Q: What is the target?

A: PreQ(1) synthase from an Alphaproteobacteria bacterium, possibly just one domain of the protein.

Q: Here is the target sequence: MDFLQRRGYLAVSPNPDPAKEYVATIEGKMDTGKIDVALRYVPDRDILDPGSFAAYLDVLGGMAWDSLEKAAVTIIDDINNEVVPRWARVVLSTKEGGTGYRHSVLLEDRQPKWANPALINRLKLH

And the starting design, an 84-residue minibinder: SEKMYELRWAGFYYIQVQVADNKKEYGLTKEQAQQMKNKADLELENFMADNAGSEKSLETLIAELKAKLDGVFADYIAEVKANN

Computed backbone of the complex, before any changes:
């Protein structure tokens, strides 16, 4: 599946109040529940439909990935392109308790001129 | 590079705004707006690749990118009109 087809699963609608800076969180799973995915973002013009993100993750889970890192990079690139958020963070985590390790990847990106450290610091507390 | 990072985000913004504006102005369906966006997304990726390592200023690159994207939008709208 090419990047245009997978990105087409991501549905957006107008942000109800672009003047407010808030964090939206969508949590889902991919790869038959083996990978937890957490998306946090500060909307600009558009908000992402949570159901569409779940459908998008199902599509990604059906693809062969070289690594958890590559999957994470793909997700944040697609979010940047389709949602164009002020700030976004994607965390992918595997839960392989029987293997003696966990594997997680955190990616964070933002618009070049945007900053709100007070908002992002509050996220760390919650 | 920092210049190419800023250029990419300028592209994301411009495409988002222009797709929304063109959808509204020309009464495009959701599927048509997505097709137009897909074509613009491809042009952005091609432009980024073609200008990797460019010595041109960010201002110049943004202007050139917008001009290329405007062509993509105009071509798509013309195709929609020709098929009606």
């Amino acid at each position: 599946m090419d990047f245009l087809q997978r990105r087409g699963y991501l549905a957006v609608s107008p942000n109800p109040d672009p003047a407010k800076e808030y964090v939206a969180t969508i949590e889902g799973k991919m790869d038959t529940g083996k990978i937890d995915v957490a998306l946090r973002y500060v909307p600009d013009r558009d908000i992402l439909d949570p159901g569409s993100f779940a459908a998008y993750l199902d599509v990604l889970g059906g693809m062969a990935w070289d690594s958890l890192e590559k999957a994470a990079v793909t997700i944040i690139d697609d979010i940047n392109n389709e949602v164009v958020p002020r700030w976004a963070r994607v965390v992918l985590s595997t839960k392989e308790g029987g293997t003696g390790y966990r594997h997680s990847v955190l990616l964070e990106d933002r618009q070049p001129k945007w900053a709100n450290p007070a908002l992002i610091n509050r996220l760390k507390l919650h | 590079s920092e210049k190419m990072y800023e250029l990419r985000w300028a592209g994301f913004y411009y495409i988002q705004v222009q797709v929304a504006d063109n959808k509204k102005e020309y009464g495009l369906t959701k599927e048509q707006a997505q097709q137009m966006k897909n074509k613009a997304d491809l042009e952005l990726e091609n432009f980024m690749a073609d200008n990797a390592g460019s010595e041109k200023s960010l201002e110049t690159l943004i202007a050139e990118l917008k001009a290329k994207l405007d062509g993509v939008f105009a071509d798509y709208i013309a195709e929609v009109k020709a098929n009606n």

Where is the site?

A: The binder's first helix lies across target residues N80 to P85 and D109 to P112, reaching R45 and D46. Its second helix meets the target's F3, L4, N81 and E82. All structures and binding changes here are computational predictions, not observations.

Q: The starting design is the first incumbent, the best so far. What does N38T+D41V do to it?

A: The predicted effect is negative. In the binder's second helix, T38 touches target L4 as asparagine does. V41 removes a negative charge near target E82 but only grazes the target. Binder K37 trades its hydrogen bond to target N81 for one to the E82 backbone, and the first helix loses some packing, which may outweigh any charge relief.

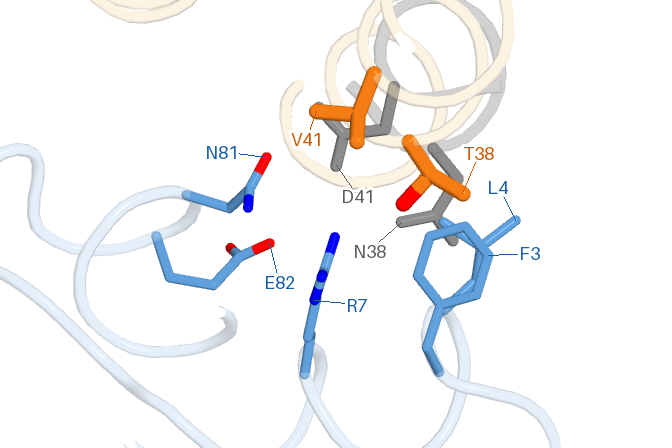
D41V and N38T near target F3, L4, R7, N81 and E82, with old side chains gray, new ones orange and target residues blue. Dashes in these pictures mark polar contacts in a single prediction; the text goes by what most predictions agree on, which may be fewer bonds.

Q: And Y5E+N38D?

A: It scores far below the incumbent, with no reliable binding pose. In the first helix, Y5 hydrogen-bonds to target D109 and the R110 backbone and rests on P112. Glutamate might be repelled by D109, while D38 would put a charge beside the target's nonpolar L4. Either could contribute.

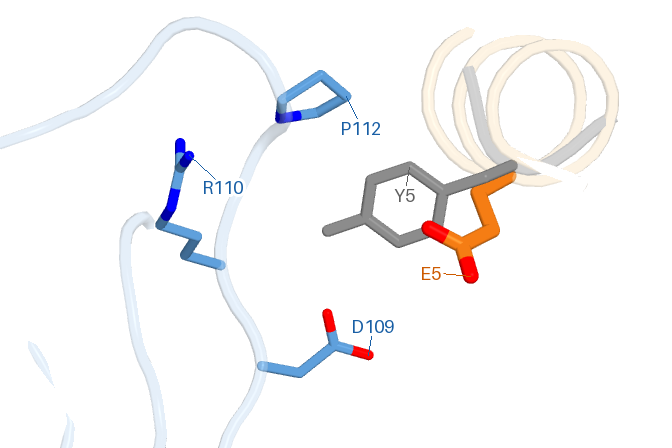
Y5E laid onto the earlier design's pose, beside target D109, R110 and P112.

Q: How does W9M+F12M fare?

A: It is predicted to bind far worse, and its placement is uncertain. Both mutations remove aromatic rings from the first helix. W9 spreads across target N80, V84, P85 and R110 to P112, while F12 covers N80, N81 and V84. Flexible methionines may not fill that space, though this design cannot separate the two changes.

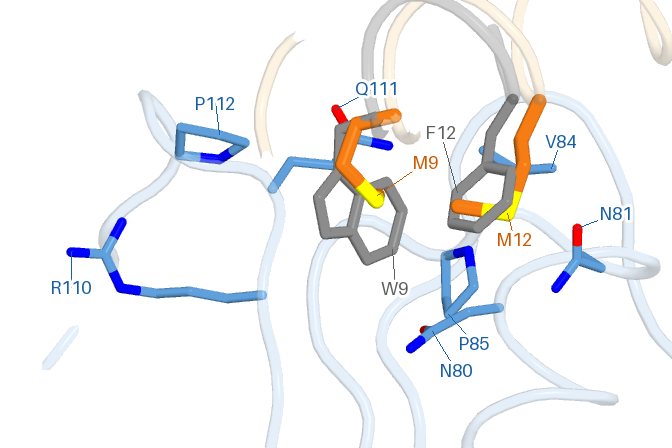
W9M and F12M with target N80, N81, V84, P85 and R110 to P112.

Q: What about E6D+K37M?

A: This pair underperforms badly in silico, yielding no trustworthy pose. Binder E6 leans on target P112, which a shorter aspartate may not reach. K37 hydrogen-bonds to target N81 and forms a salt bridge with E82. Methionine can do neither, making it the likelier cause.

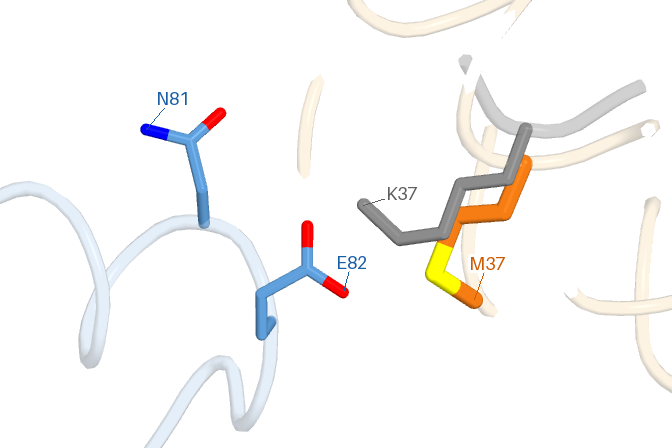
K37M beside target N81 and E82.

Q: What follows from W9D+N38V?

A: The predicted effect is strongly negative, and the binder has no dependable position. Aspartate replaces the broad ring of W9 with a small charged group, poorly suited to the target's valine and prolines. That seems more disruptive than valine beside target L4, but neither mutation is isolated.

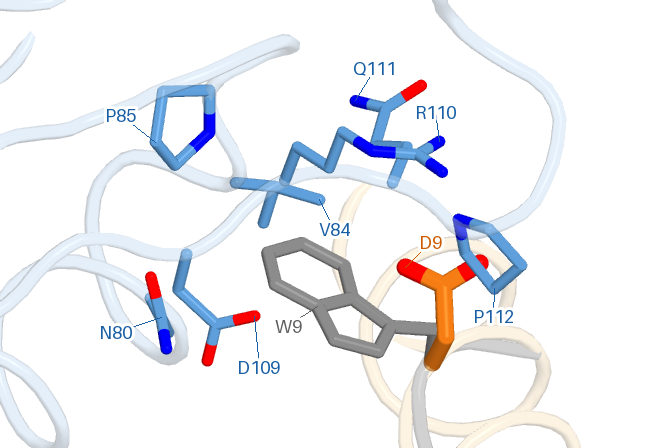
W9D laid onto the earlier design's pose, among target N80, V84, P85 and D109 to P112.

Q: And N38M alone?

A: It is predicted to be neutral. Methionine lies against target L4 just as asparagine does, and binder K37 adds some packing with target E82. A more hydrophobic side chain apparently earns little here, so the starting design stays.

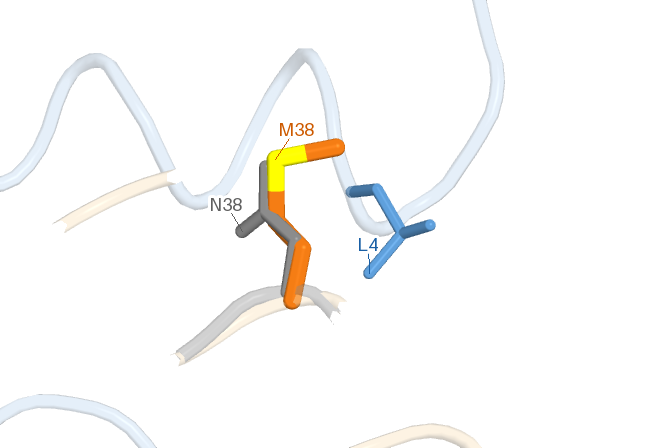
N38M next to target L4.

Q: How does V17I+D41N compare?

A: It scores about level with the incumbent, which stays. I17, in the first helix, keeps valine's contact with target R45. N41 removes the negative charge near target E82 and touches N81. Binder Q34 and N38 gain hydrogen bonds, but K37 loses one and W9 and Y13 lose some packing, so the changes may cancel.

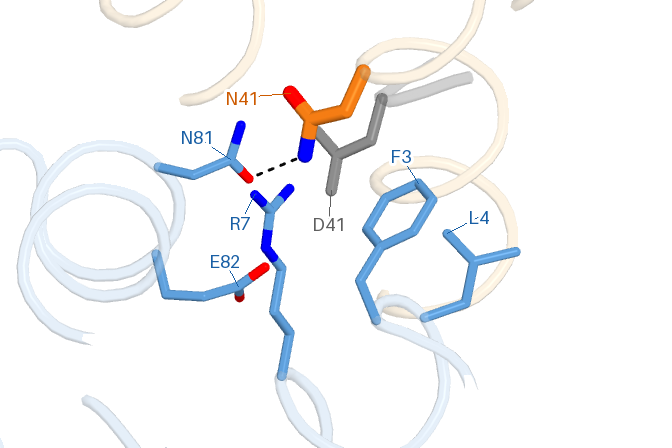
D41N with target F3, L4, R7, N81 and E82.

Q: What does Q34R do?

A: It scores far above the starting design and becomes the incumbent. Glutamine, in the second helix, only brushes target G8 and E82. The longer, positively charged arginine forms a salt bridge with E82, joining binder K37 there. The gain belongs to this single mutation and probably comes from that charge pairing.

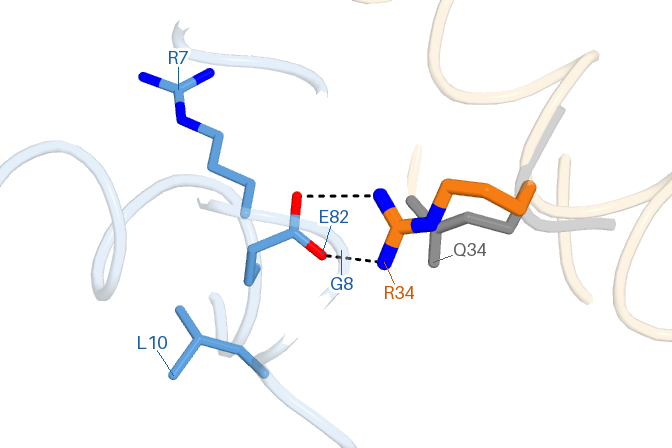
Q34R with target R7, G8, L10 and E82.

Q: From there, what about F12W+R34Q?

A: The design is predicted to bind worse. W12 covers the same target residues as phenylalanine, N80, N81 and V84, while restoring glutamine gives up the salt bridge to target E82. That reversal could explain the decline, leaving tryptophan's own effect unclear.

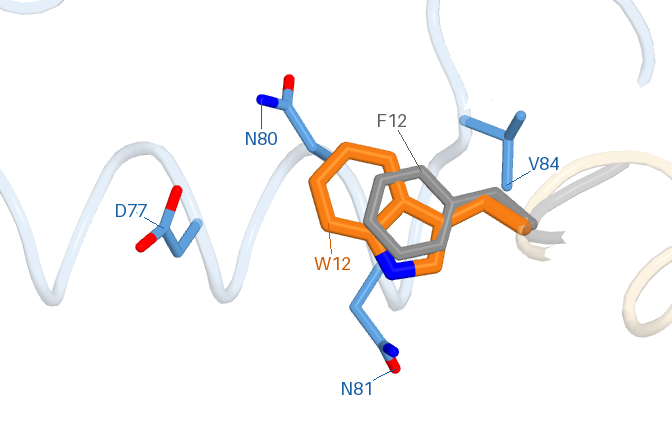
F12W with target D77, N80, N81 and V84.

Q: And Y5R+N46K?

A: It outperforms the incumbent in silico, and both mutations carry forward. R5 turns tyrosine's hydrogen bond with target D109 into a salt bridge and keeps the bond to the R110 backbone, although it gives up P112 and nears R110's positive charge. Binder W9 also gains contact with D109. Binder position 46 has no lasting target contact either way, so R5 is the likelier source, though it is not tested alone.

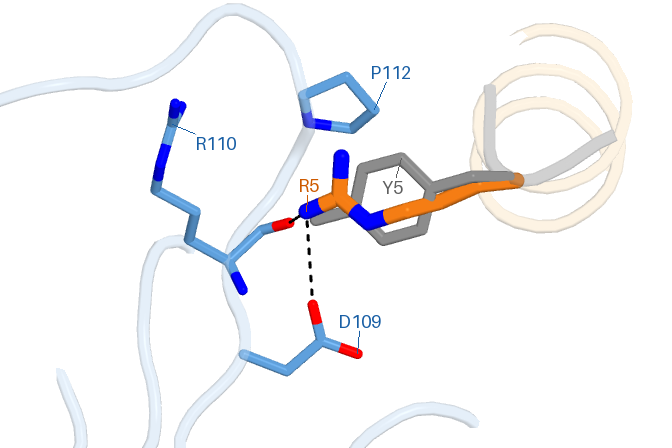
Y5R beside target D109, R110 and P112.

Q: What happens with R5E+R34E?

A: The predicted effect is negative. Both salt bridges disappear: E5 has no stable contact, and E34 merely skims target G8. Binder W9, Y13 and K37 also lose some packing. Glutamates presumably make poor partners for the acidic target residues D109 and E82.

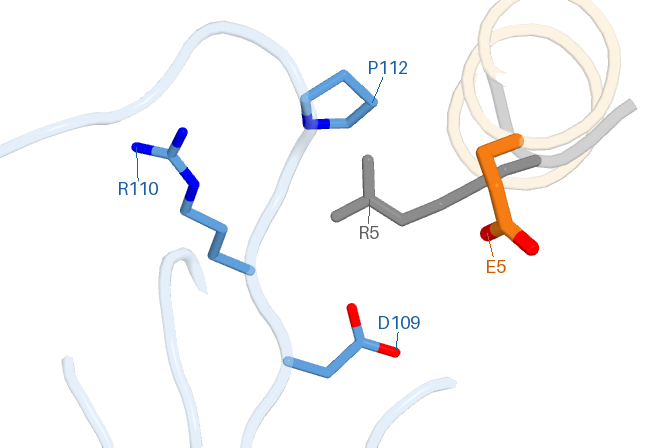
R5E with target D109, R110 and P112.

Q: What about Y14H?

A: It scores much the same as the incumbent and is not kept. Although in the first helix, neither side chain consistently touches the target. Binder W9 loses contact with target D109, and Y13 with V84, at no evident cost.

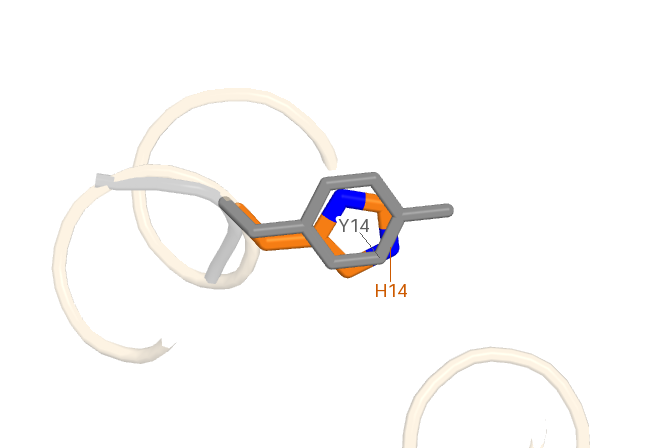
Y14H, with no target residue close enough to draw.

Q: How does W9Q+L42M do?

A: It scores far below the incumbent. Glutamine only brushes the patch that tryptophan covers and no longer reaches target V84, P85 or R110. In the second helix, M42 keeps target L4 but loses F3. Both may matter, but every design replacing W9 falls sharply, suggesting that its large ring anchors the interface.

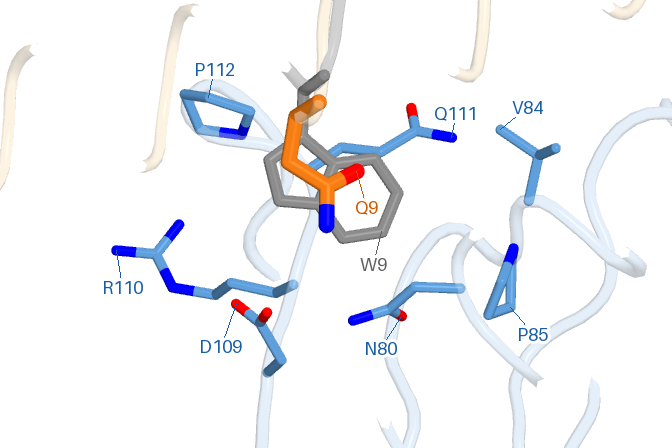
W9Q among target N80, V84, P85 and D109 to P112.

Q: And R5L+A20I?

A: This design underperforms in silico. Leucine cannot reproduce arginine's salt bridge to target D109 or its hydrogen bond to the R110 backbone, and it finds no steady contact instead. Further along the first helix, A20 grazes target R45, but the bulkier isoleucine gains no hold. The lost polar bonds are the likelier explanation.

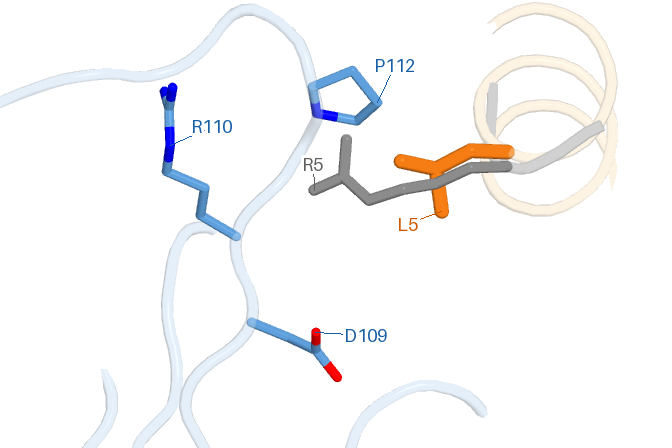
R5L beside target D109, R110 and P112.

Q: What comes of F12M+K39S?

A: The pair is predicted to be beneficial and becomes the incumbent. M12 covers target N80, N81 and V84 as phenylalanine does, while position 39, in the second helix, stays clear of the target. Binder K37 loses packing with target E82, and D41 a hydrogen bond to N81. The contacts do not explain the gain, and neither mutation can take sole credit. Still, M12 is tolerated here, which points to W9M in the earlier W9M+F12M decline.

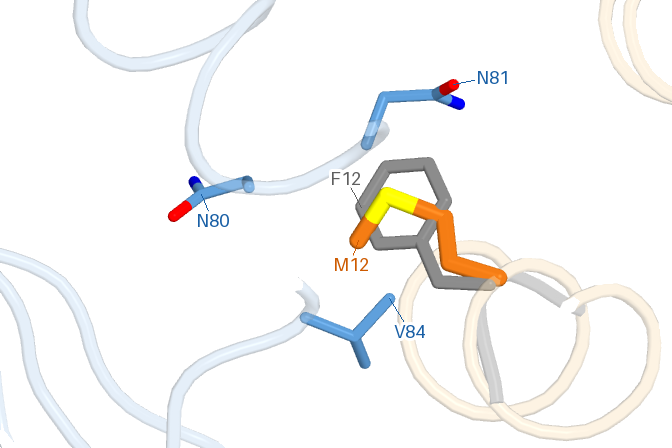
F12M against target N80, N81 and V84.

Q: What does Y13N change?

A: Its predicted effect is neutral, so tyrosine stays. Y13, in the first helix, lies against target R45 and V84, whereas asparagine hydrogen-bonds to R45. Binder Q16 gains a hydrogen bond to R45 too, and K37 one to the target's N81 backbone. These may offset the lost packing.

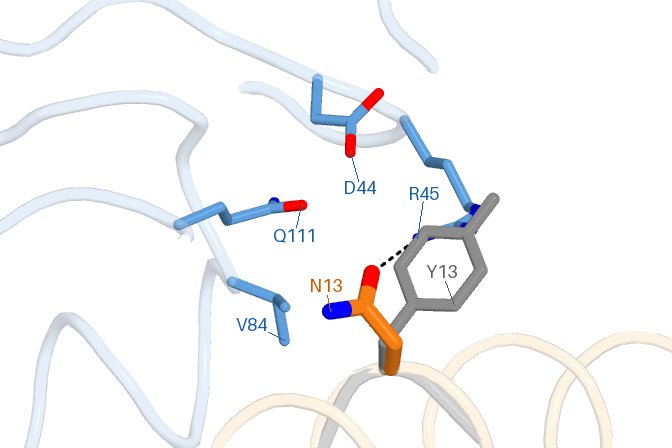
Y13N with target D44, R45, V84 and Q111.

Q: And M12H+K37R?

A: It is predicted to bind far worse. H12 keeps methionine's contacts and adds a hydrogen bond to target N81, as does binder D41. R37 bonds to the N81 backbone but, despite its positive charge, loses lysine's salt bridge to target E82. That loss may be responsible, as may placing a polar histidine against target V84.

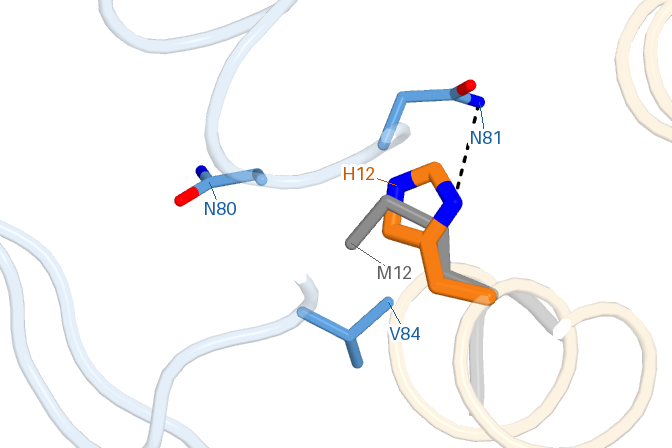
M12H against target N80, N81 and V84.

Q: Which design is best overall?

A: The one carrying Y5R+F12M+Q34R+K39S+N46K. It scores far above the start, and its interface is confidently predicted.

Its sequence is: SEKMRELRWAGMYYIQVQVADNKKEYGLTKEQARQMKNSADLELEKFMADNAGSEKSLETLIAELKAKLDGVFADYIAEVKANN

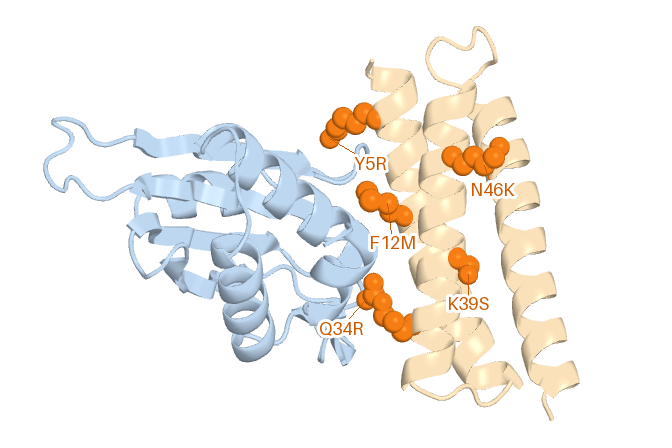
The final complex, with the target pale blue, the binder pale orange and side chains that differ from the start as orange spheres.

Q: What does this target want from a binder?

A: The predictions favor a large aromatic side chain flanked by well-placed positive charges. Binder W9 covers the patch around target V84, P85 and P112. R5 pairs with target D109, while R34 and K37 pair with E82. R34 has the clearest support, since its large gain comes from a lone mutation.

Beside W9, a nonpolar side chain suits position 12, with methionine in the best design. Binder Q16 hydrogen-bonds to target D46 and the V83 backbone, and L42 covers target F3 and L4, though Q16 is never varied and L42 never alone. Binder positions 13, 14 and 38 each accept a substitution with little predicted change.

The predictions argue against shrinking W9, placing acidic residues at positions 5 or 34, using leucine at 5, or replacing K37, even with arginine. These warnings come from paired mutations, so individual blame remains an inference.